Student: The target is a DUF3885 domain-containing protein from Cytophagales.

Target sequence: MTVYPSKEWNKAQLKQHLIVIDHHLHEAAFNRNAPYTNVTQSLFIELLSLEGDLLQQAEQAGKRIDFLDEVGSNGKIQDITSLIYSMRQSVYNFNANRHTHENITVLVPDLNHFYGAGNGYFPNGLFFVCDHEDELAFFVGQDRIYFYRHLVRAFNEARTYLLATLNEQ

Starting binder: MDIRRYLRELYKRDMKEFREVIREYGQKELEAKENGSGSLSEEDEEILEELREIFSENGILFVINA

All structures and binding effects here are computed predictions, not measurements.

Is the interaction likely to be reinforced by I22F/L30Q, in the binder's second helix?

Tutor: Ile22 rests against the target's Tyr121 and Gly125, while Leu30 has no lasting contact. No, it is likely undermined. No reliable pose emerges. The larger ring at 22 may fit poorly, but the polar glutamine could also be responsible.

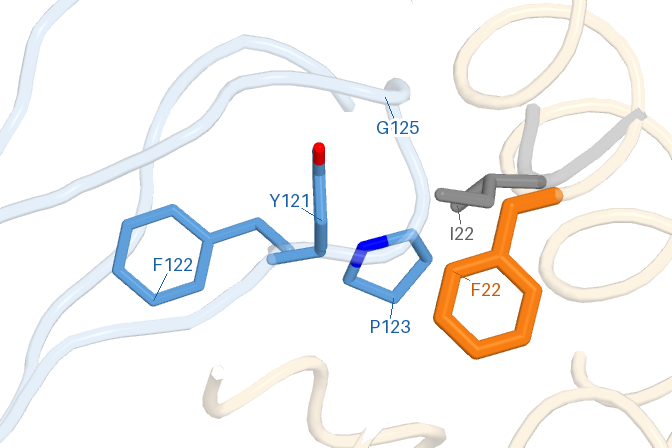
I22F overlaid on the earlier pose near Tyr121 and Gly125, with the old side chain gray, the new one orange and target residues blue. Each close-up shows one of several predicted models, with close polar atoms joined by dashes; some don't hold up in repeat predictions, and the text doesn't count them.

Student: Is R19F/L30M, in the same helix, neutral for binding?

Tutor: Arg19 lies against the target's Tyr121, and Leu30 has no steady partner. No, it is predicted to be detrimental. The binder's placement again becomes uncertain. A rigid ring may be a poor substitute for arginine's flexible chain, though neither replacement is tested alone.

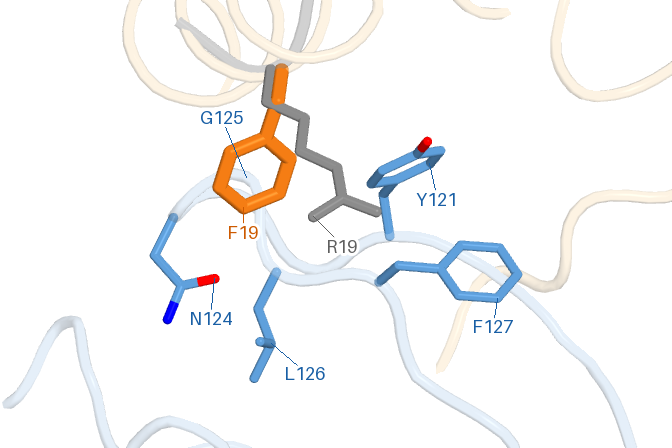
R19F overlaid on the earlier pose, near target Tyr121 and Asn124.

Student: Does I60L/F62Y weaken or strengthen binding?

Tutor: In the binder's C-terminal loop, Ile60 touches the target's Gly120 and Tyr121, and Phe62 touches Tyr121 and Pro123. Predicted binding strengthens greatly, making this the current lead. Both positions keep their partners, and the binder's Gln27 and Leu30 now reach the target's Val108. Moving a branch and adding a hydroxyl may let the helix settle closer, but the two replacements share the credit.

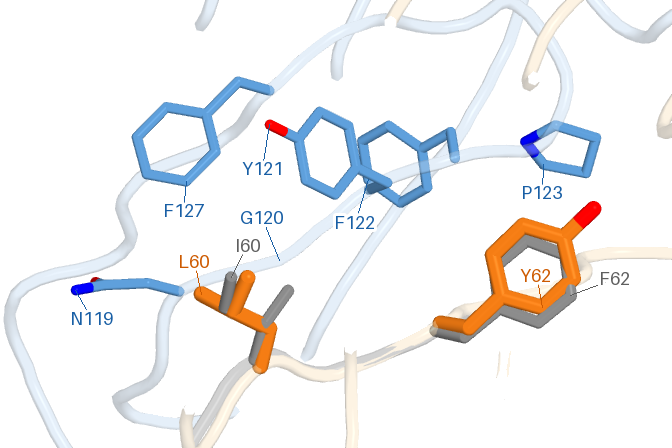
I60L/F62Y beside target Gly120, Tyr121 and Pro123.

Student: Is the interaction likely to be reinforced by E24K/I47V?

Tutor: Glu24, in the second helix, and Ile47, in the third, have no steady target contact. Yes, it is likely reinforced, and this becomes the current lead. Neither new residue engages the target, so contacts don't explain the gain. Altered charge or helix packing might.

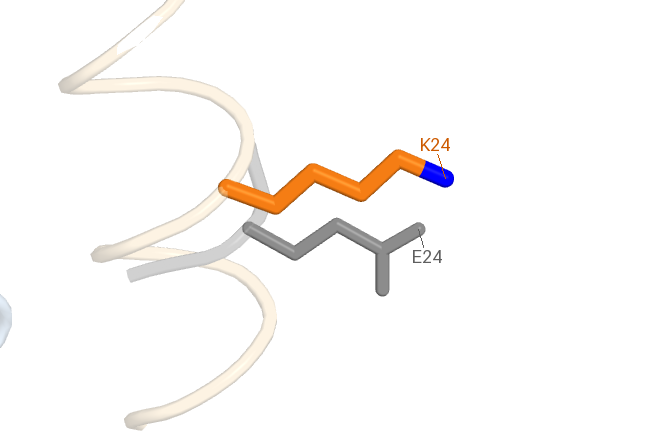
E24K, with no target residue close enough to show.

Student: Is G26M/L61V a neutral change?

Tutor: Gly26, in the second helix, grazes the target's Pro123. Leu61, in the loop, nestles against the target's Phe114, Gly118, Asn119 and Phe128, forming backbone hydrogen bonds with Asn119 and Tyr121. No, it is predicted to be very detrimental, with no dependable pose. Valine may be too short to reach the phenylalanines, and methionine may crowd the space glycine leaves.

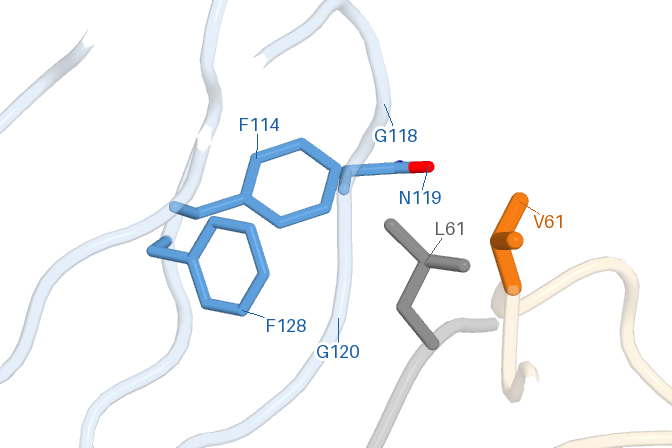
L61V overlaid on the earlier pose, near target Phe114 and Phe128.

Student: Does Q27A/Y62F weaken or strengthen binding?

Tutor: Gln27 touches the target's Val108, and Tyr62 its Tyr121 and Pro123. Modelled binding weakens sharply. Phe62 keeps those partners, but Ala27 loses Val108. The binder's Arg19 also leaves Tyr121, and its Asn65 leaves the target's Asn112. Glutamine's reach, tyrosine's hydroxyl or both may help seat the binder.

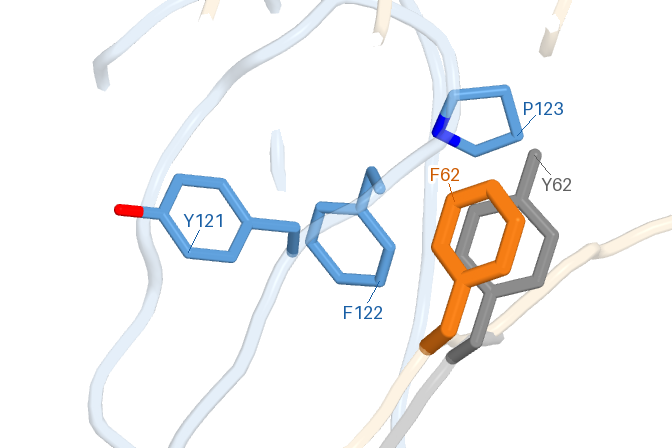
Y62F beside target Tyr121, Phe122 and Pro123.

Student: Is E9R/K33I likely to reinforce the interaction?

Tutor: Glu9, in the first helix, and Lys33, in the second, make no lasting target contact. Yes, it is likely reinforced, and the current lead now includes both. Arg9 and Ile33 don't engage the target either, so any benefit is presumably indirect.

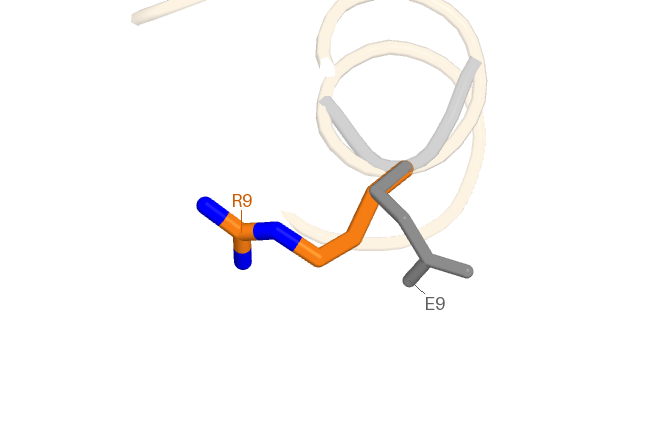
E9R with the old binder overlaid on the new pose, and no target residue close enough to show.

Student: Is F18M/L61N neutral as far as binding goes?

Tutor: Phe18, in the second helix, brushes the target's Tyr121, while Leu61 sits against its Phe114 and Phe128. No, the predicted harm is large. The binder adopts a different pose, with Met18 off the target. Asn61 touches the target's Phe122 and hydrogen-bonds to the His113 backbone, but the earlier backbone pairing is gone. A polar amide probably suits the aromatic patch poorly.

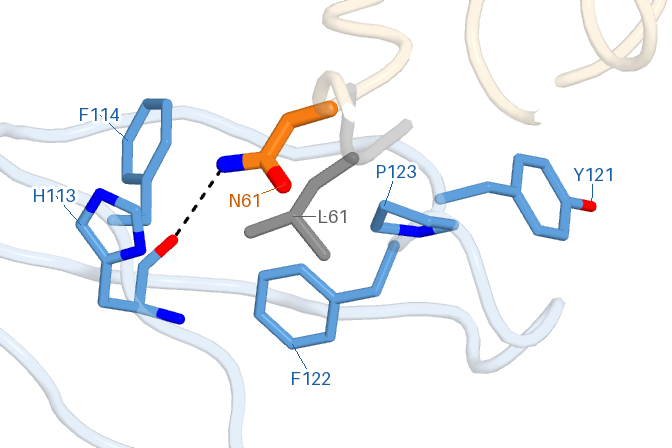
L61N near target His113 and Phe122, with the old binder overlaid on the new pose.

Student: Does L30W/V63F weaken or strengthen binding?

Tutor: Leu30 leans on the target's Val108 and Pro123. Val63, in the loop, meets its Phe114, Phe122 and Phe128 and pairs with the Tyr121 backbone. Binding is expected to weaken greatly, and no trustworthy pose remains. Both replacements stay hydrophobic, so excess bulk at either site is a plausible cause.

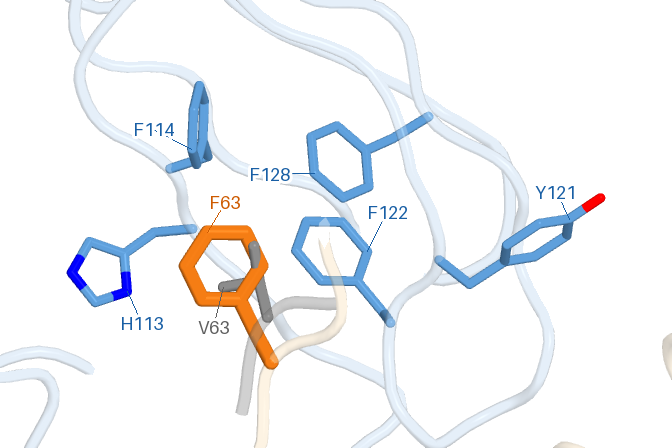
V63F among target Phe114, Phe122 and Phe128.

Student: Is the interaction likely to be reinforced by G26M/E45K?

Tutor: Gly26 only skims the target's Val108 and Pro123, and Glu45, in the third helix, has no steady partner. No, it is likely badly undermined. Lys45 stays clear, while Met26 presses on Pro123. The binder's Leu30 loses Pro123, and its Tyr62 loses both Pro123 and Tyr121. Methionine may act as a wedge, gaining contact at its neighbours' expense.

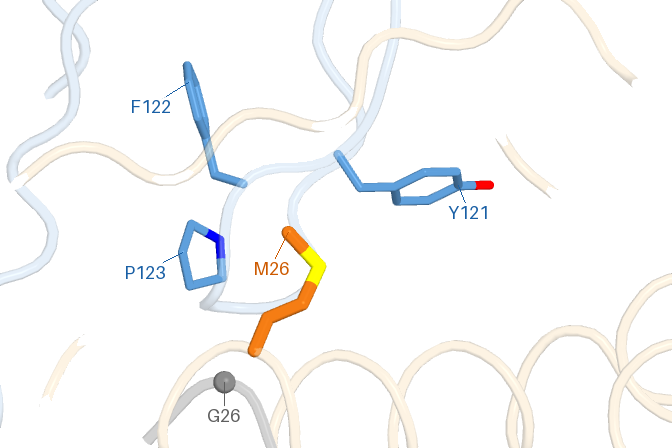
G26M near target Tyr121, Phe122 and Pro123.

Student: Is F18I/R23H a neutral change?

Tutor: Phe18 grazes the target's Tyr121. Arg23, on the same helix, lies against the target's Asn124 and hydrogen-bonds to its backbone. No, it is predicted to be strongly detrimental. The pose shifts, and neither new residue holds a contact. Histidine may not reproduce arginine's fit, or losing Phe18 may disturb the binder's own packing.

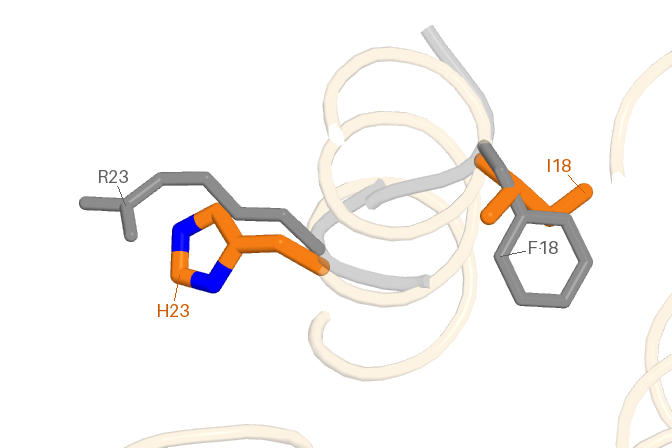
F18I/R23H with the old binder overlaid on the new pose, and no target residue close enough to show.

Student: Does V63P/I64L weaken or strengthen binding?

Tutor: Val63 touches the target's phenylalanine cluster and pairs with the Tyr121 backbone, while Ile64 rests on the target's Pro123. Computed binding weakens a great deal. Pro63 still meets the phenylalanines but loses the backbone bond, plausibly because proline has no amide hydrogen to donate. Leu64 hardly reaches Pro123, and the binder's Tyr62 loses Tyr121.

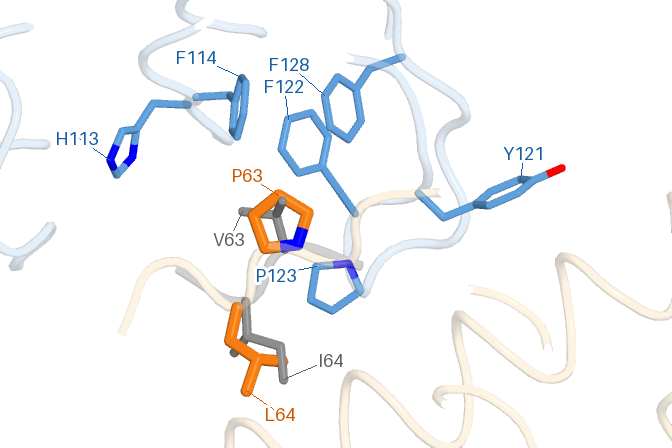
V63P/I64L near target Phe114, Tyr121, Pro123 and Phe128.

Student: Is S37D/I64L likely to reinforce the interaction?

Tutor: Ser37 sits in a binder loop without steady target contact, and Ile64 touches the target's Pro123. No, it is likely much undermined. Leu64 keeps Pro123 and Asp37 stays clear, so contacts don't account for this. Both trials with I64L fare poorly, hinting that beta-branched isoleucine better supports an extended backbone here, though neither isolates it.

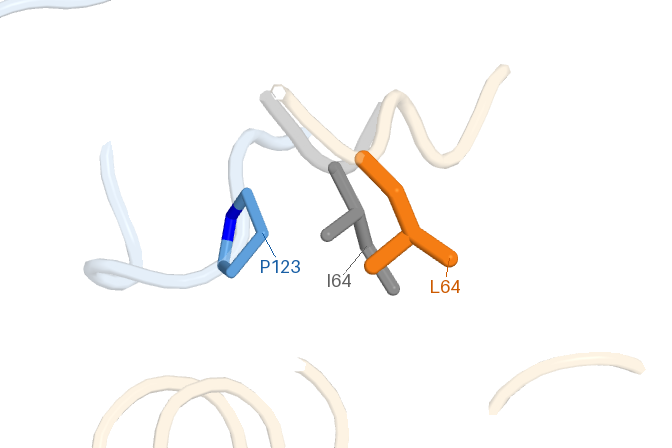
I64L beside target Pro123.

Student: Is R23T/V63W neutral for binding?

Tutor: Arg23 touches and hydrogen-bonds to the target's Asn124, and Val63 contacts its phenylalanine cluster and Tyr121 backbone. No, it is predicted to be very detrimental. Yet Thr23 and Trp63 keep these interactions, and Trp63 adds a hydrogen bond to the target's His113 backbone. The contacts leave the loss unexplained, though tryptophan's bulk could strain the fit.

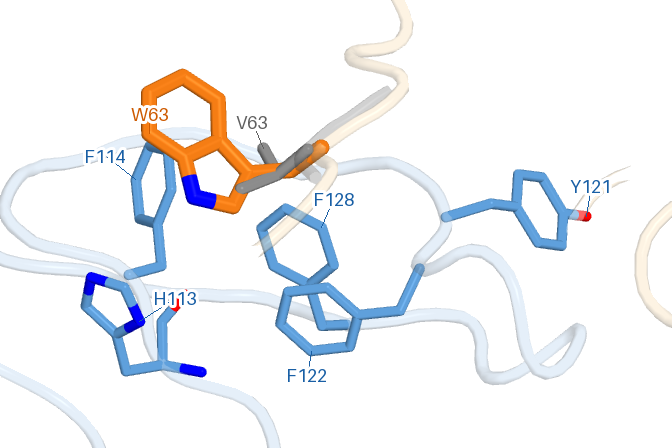
V63W near target His113, Phe114, Phe122 and Phe128.

Student: Does R19S/Y62L weaken or strengthen binding?

Tutor: Arg19 and Tyr62 both lie against the target's Tyr121, and Tyr62 also meets Pro123. Predicted binding weakens markedly, and the binder has no convincing placement. Serine is short and leucine lacks a flat ring, so together they probably cover Tyr121 less well.

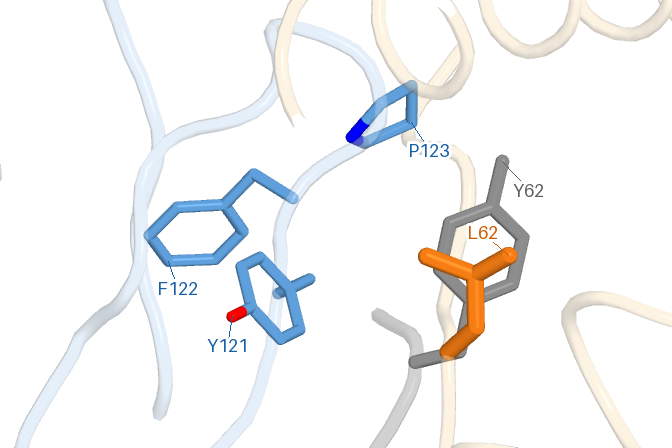
Y62L overlaid on the earlier pose, near target Tyr121 and Pro123.

Student: Is the interaction likely to be reinforced by L60P/V63I?

Tutor: Leu60 runs along the target's Asn119, Gly120 and Tyr121, and Val63 sits among its phenylalanines. No, it is likely severely undermined, with no reliable pose. Proline may distort the loop just before it pairs with the target, so isoleucine's extra carbon cannot be blamed on its own.

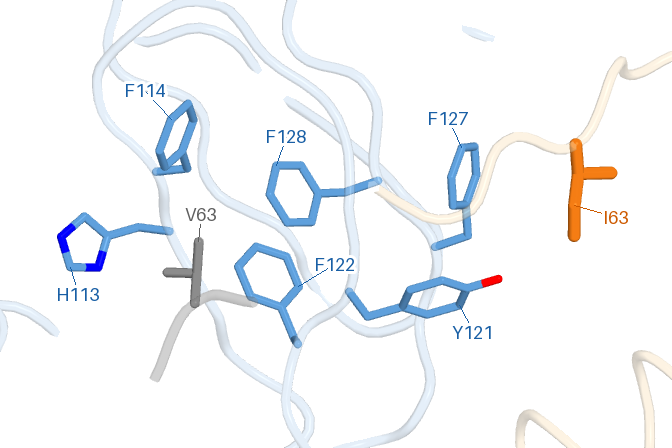
V63I overlaid on the earlier pose, near target Phe114, Phe122 and Phe128.

Student: Is L30R/L61V a neutral change?

Tutor: Leu30 touches the target's Val108 and Pro123, while Leu61 meets its Phe114 and Phe128 and pairs with the Asn119 and Tyr121 backbone. No, it is expected to be highly detrimental. The pose is again uncertain. Arginine brings charge to a nonpolar spot, and valine shortens a hydrophobic anchor. Either could matter.

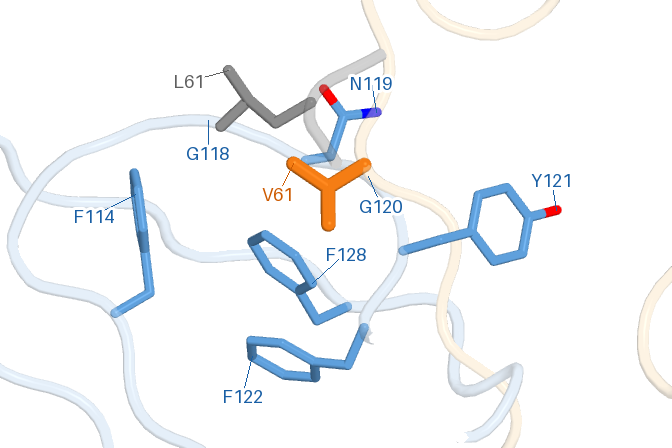
L61V overlaid on the earlier pose, near target Phe114, Asn119 and Phe128.

Student: Which design is best overall?

Tutor: The current lead, carrying I60L/F62Y, E24K/I47V and E9R/K33I. It is predicted to bind far better than the starting design, with a confidently modelled interface.

Final sequence: MDIRRYLRRLYKRDMKEFREVIRKYGQKELEAIENGSGSLSEEDEEVLEELREIFSENGLLYVINA

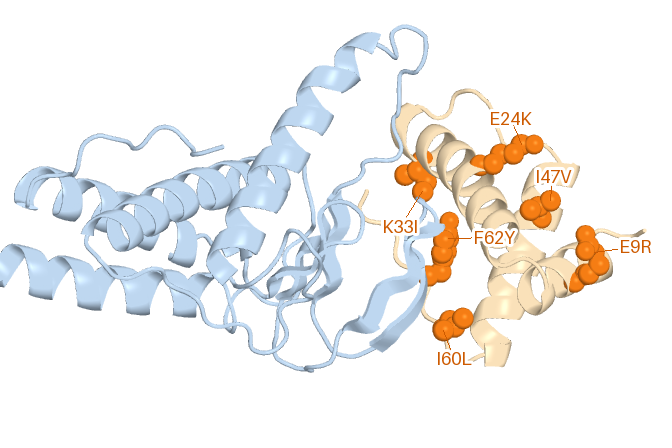
The final complex, with the target pale blue, the binder pale orange and side chains that differ from the start as orange spheres.

Student: What does this target want from a binder?

Tutor: The predictions favor an extended segment that pairs, backbone to backbone, with the target's strand at Asn119 and Tyr121. On the binder, Leu61 and Val63 supply those bonds and set modest hydrophobic side chains against the target's phenylalanines. Leu60 and aromatic Tyr62 cover Tyr121, Ile64 rests on Pro123, and Asn65 hydrogen-bonds to the His113 backbone.

They also favor a helix alongside. The binder's long Arg19 and aliphatic Ile22 meet Tyr121, helped by Phe55 from the third helix. Arg23 reaches Asn124, Gln27 and Leu30 reach Val108, and tiny Gly26 leaves room for Pro123.

Since replacements come in pairs, individual preferences remain inferences. Still, the predictions argue against proline in the pairing segment, a shorter or polar residue at 61, loss of the ring at 62, leucine at 64, charge at 30, and added bulk at 26, 30 or 63.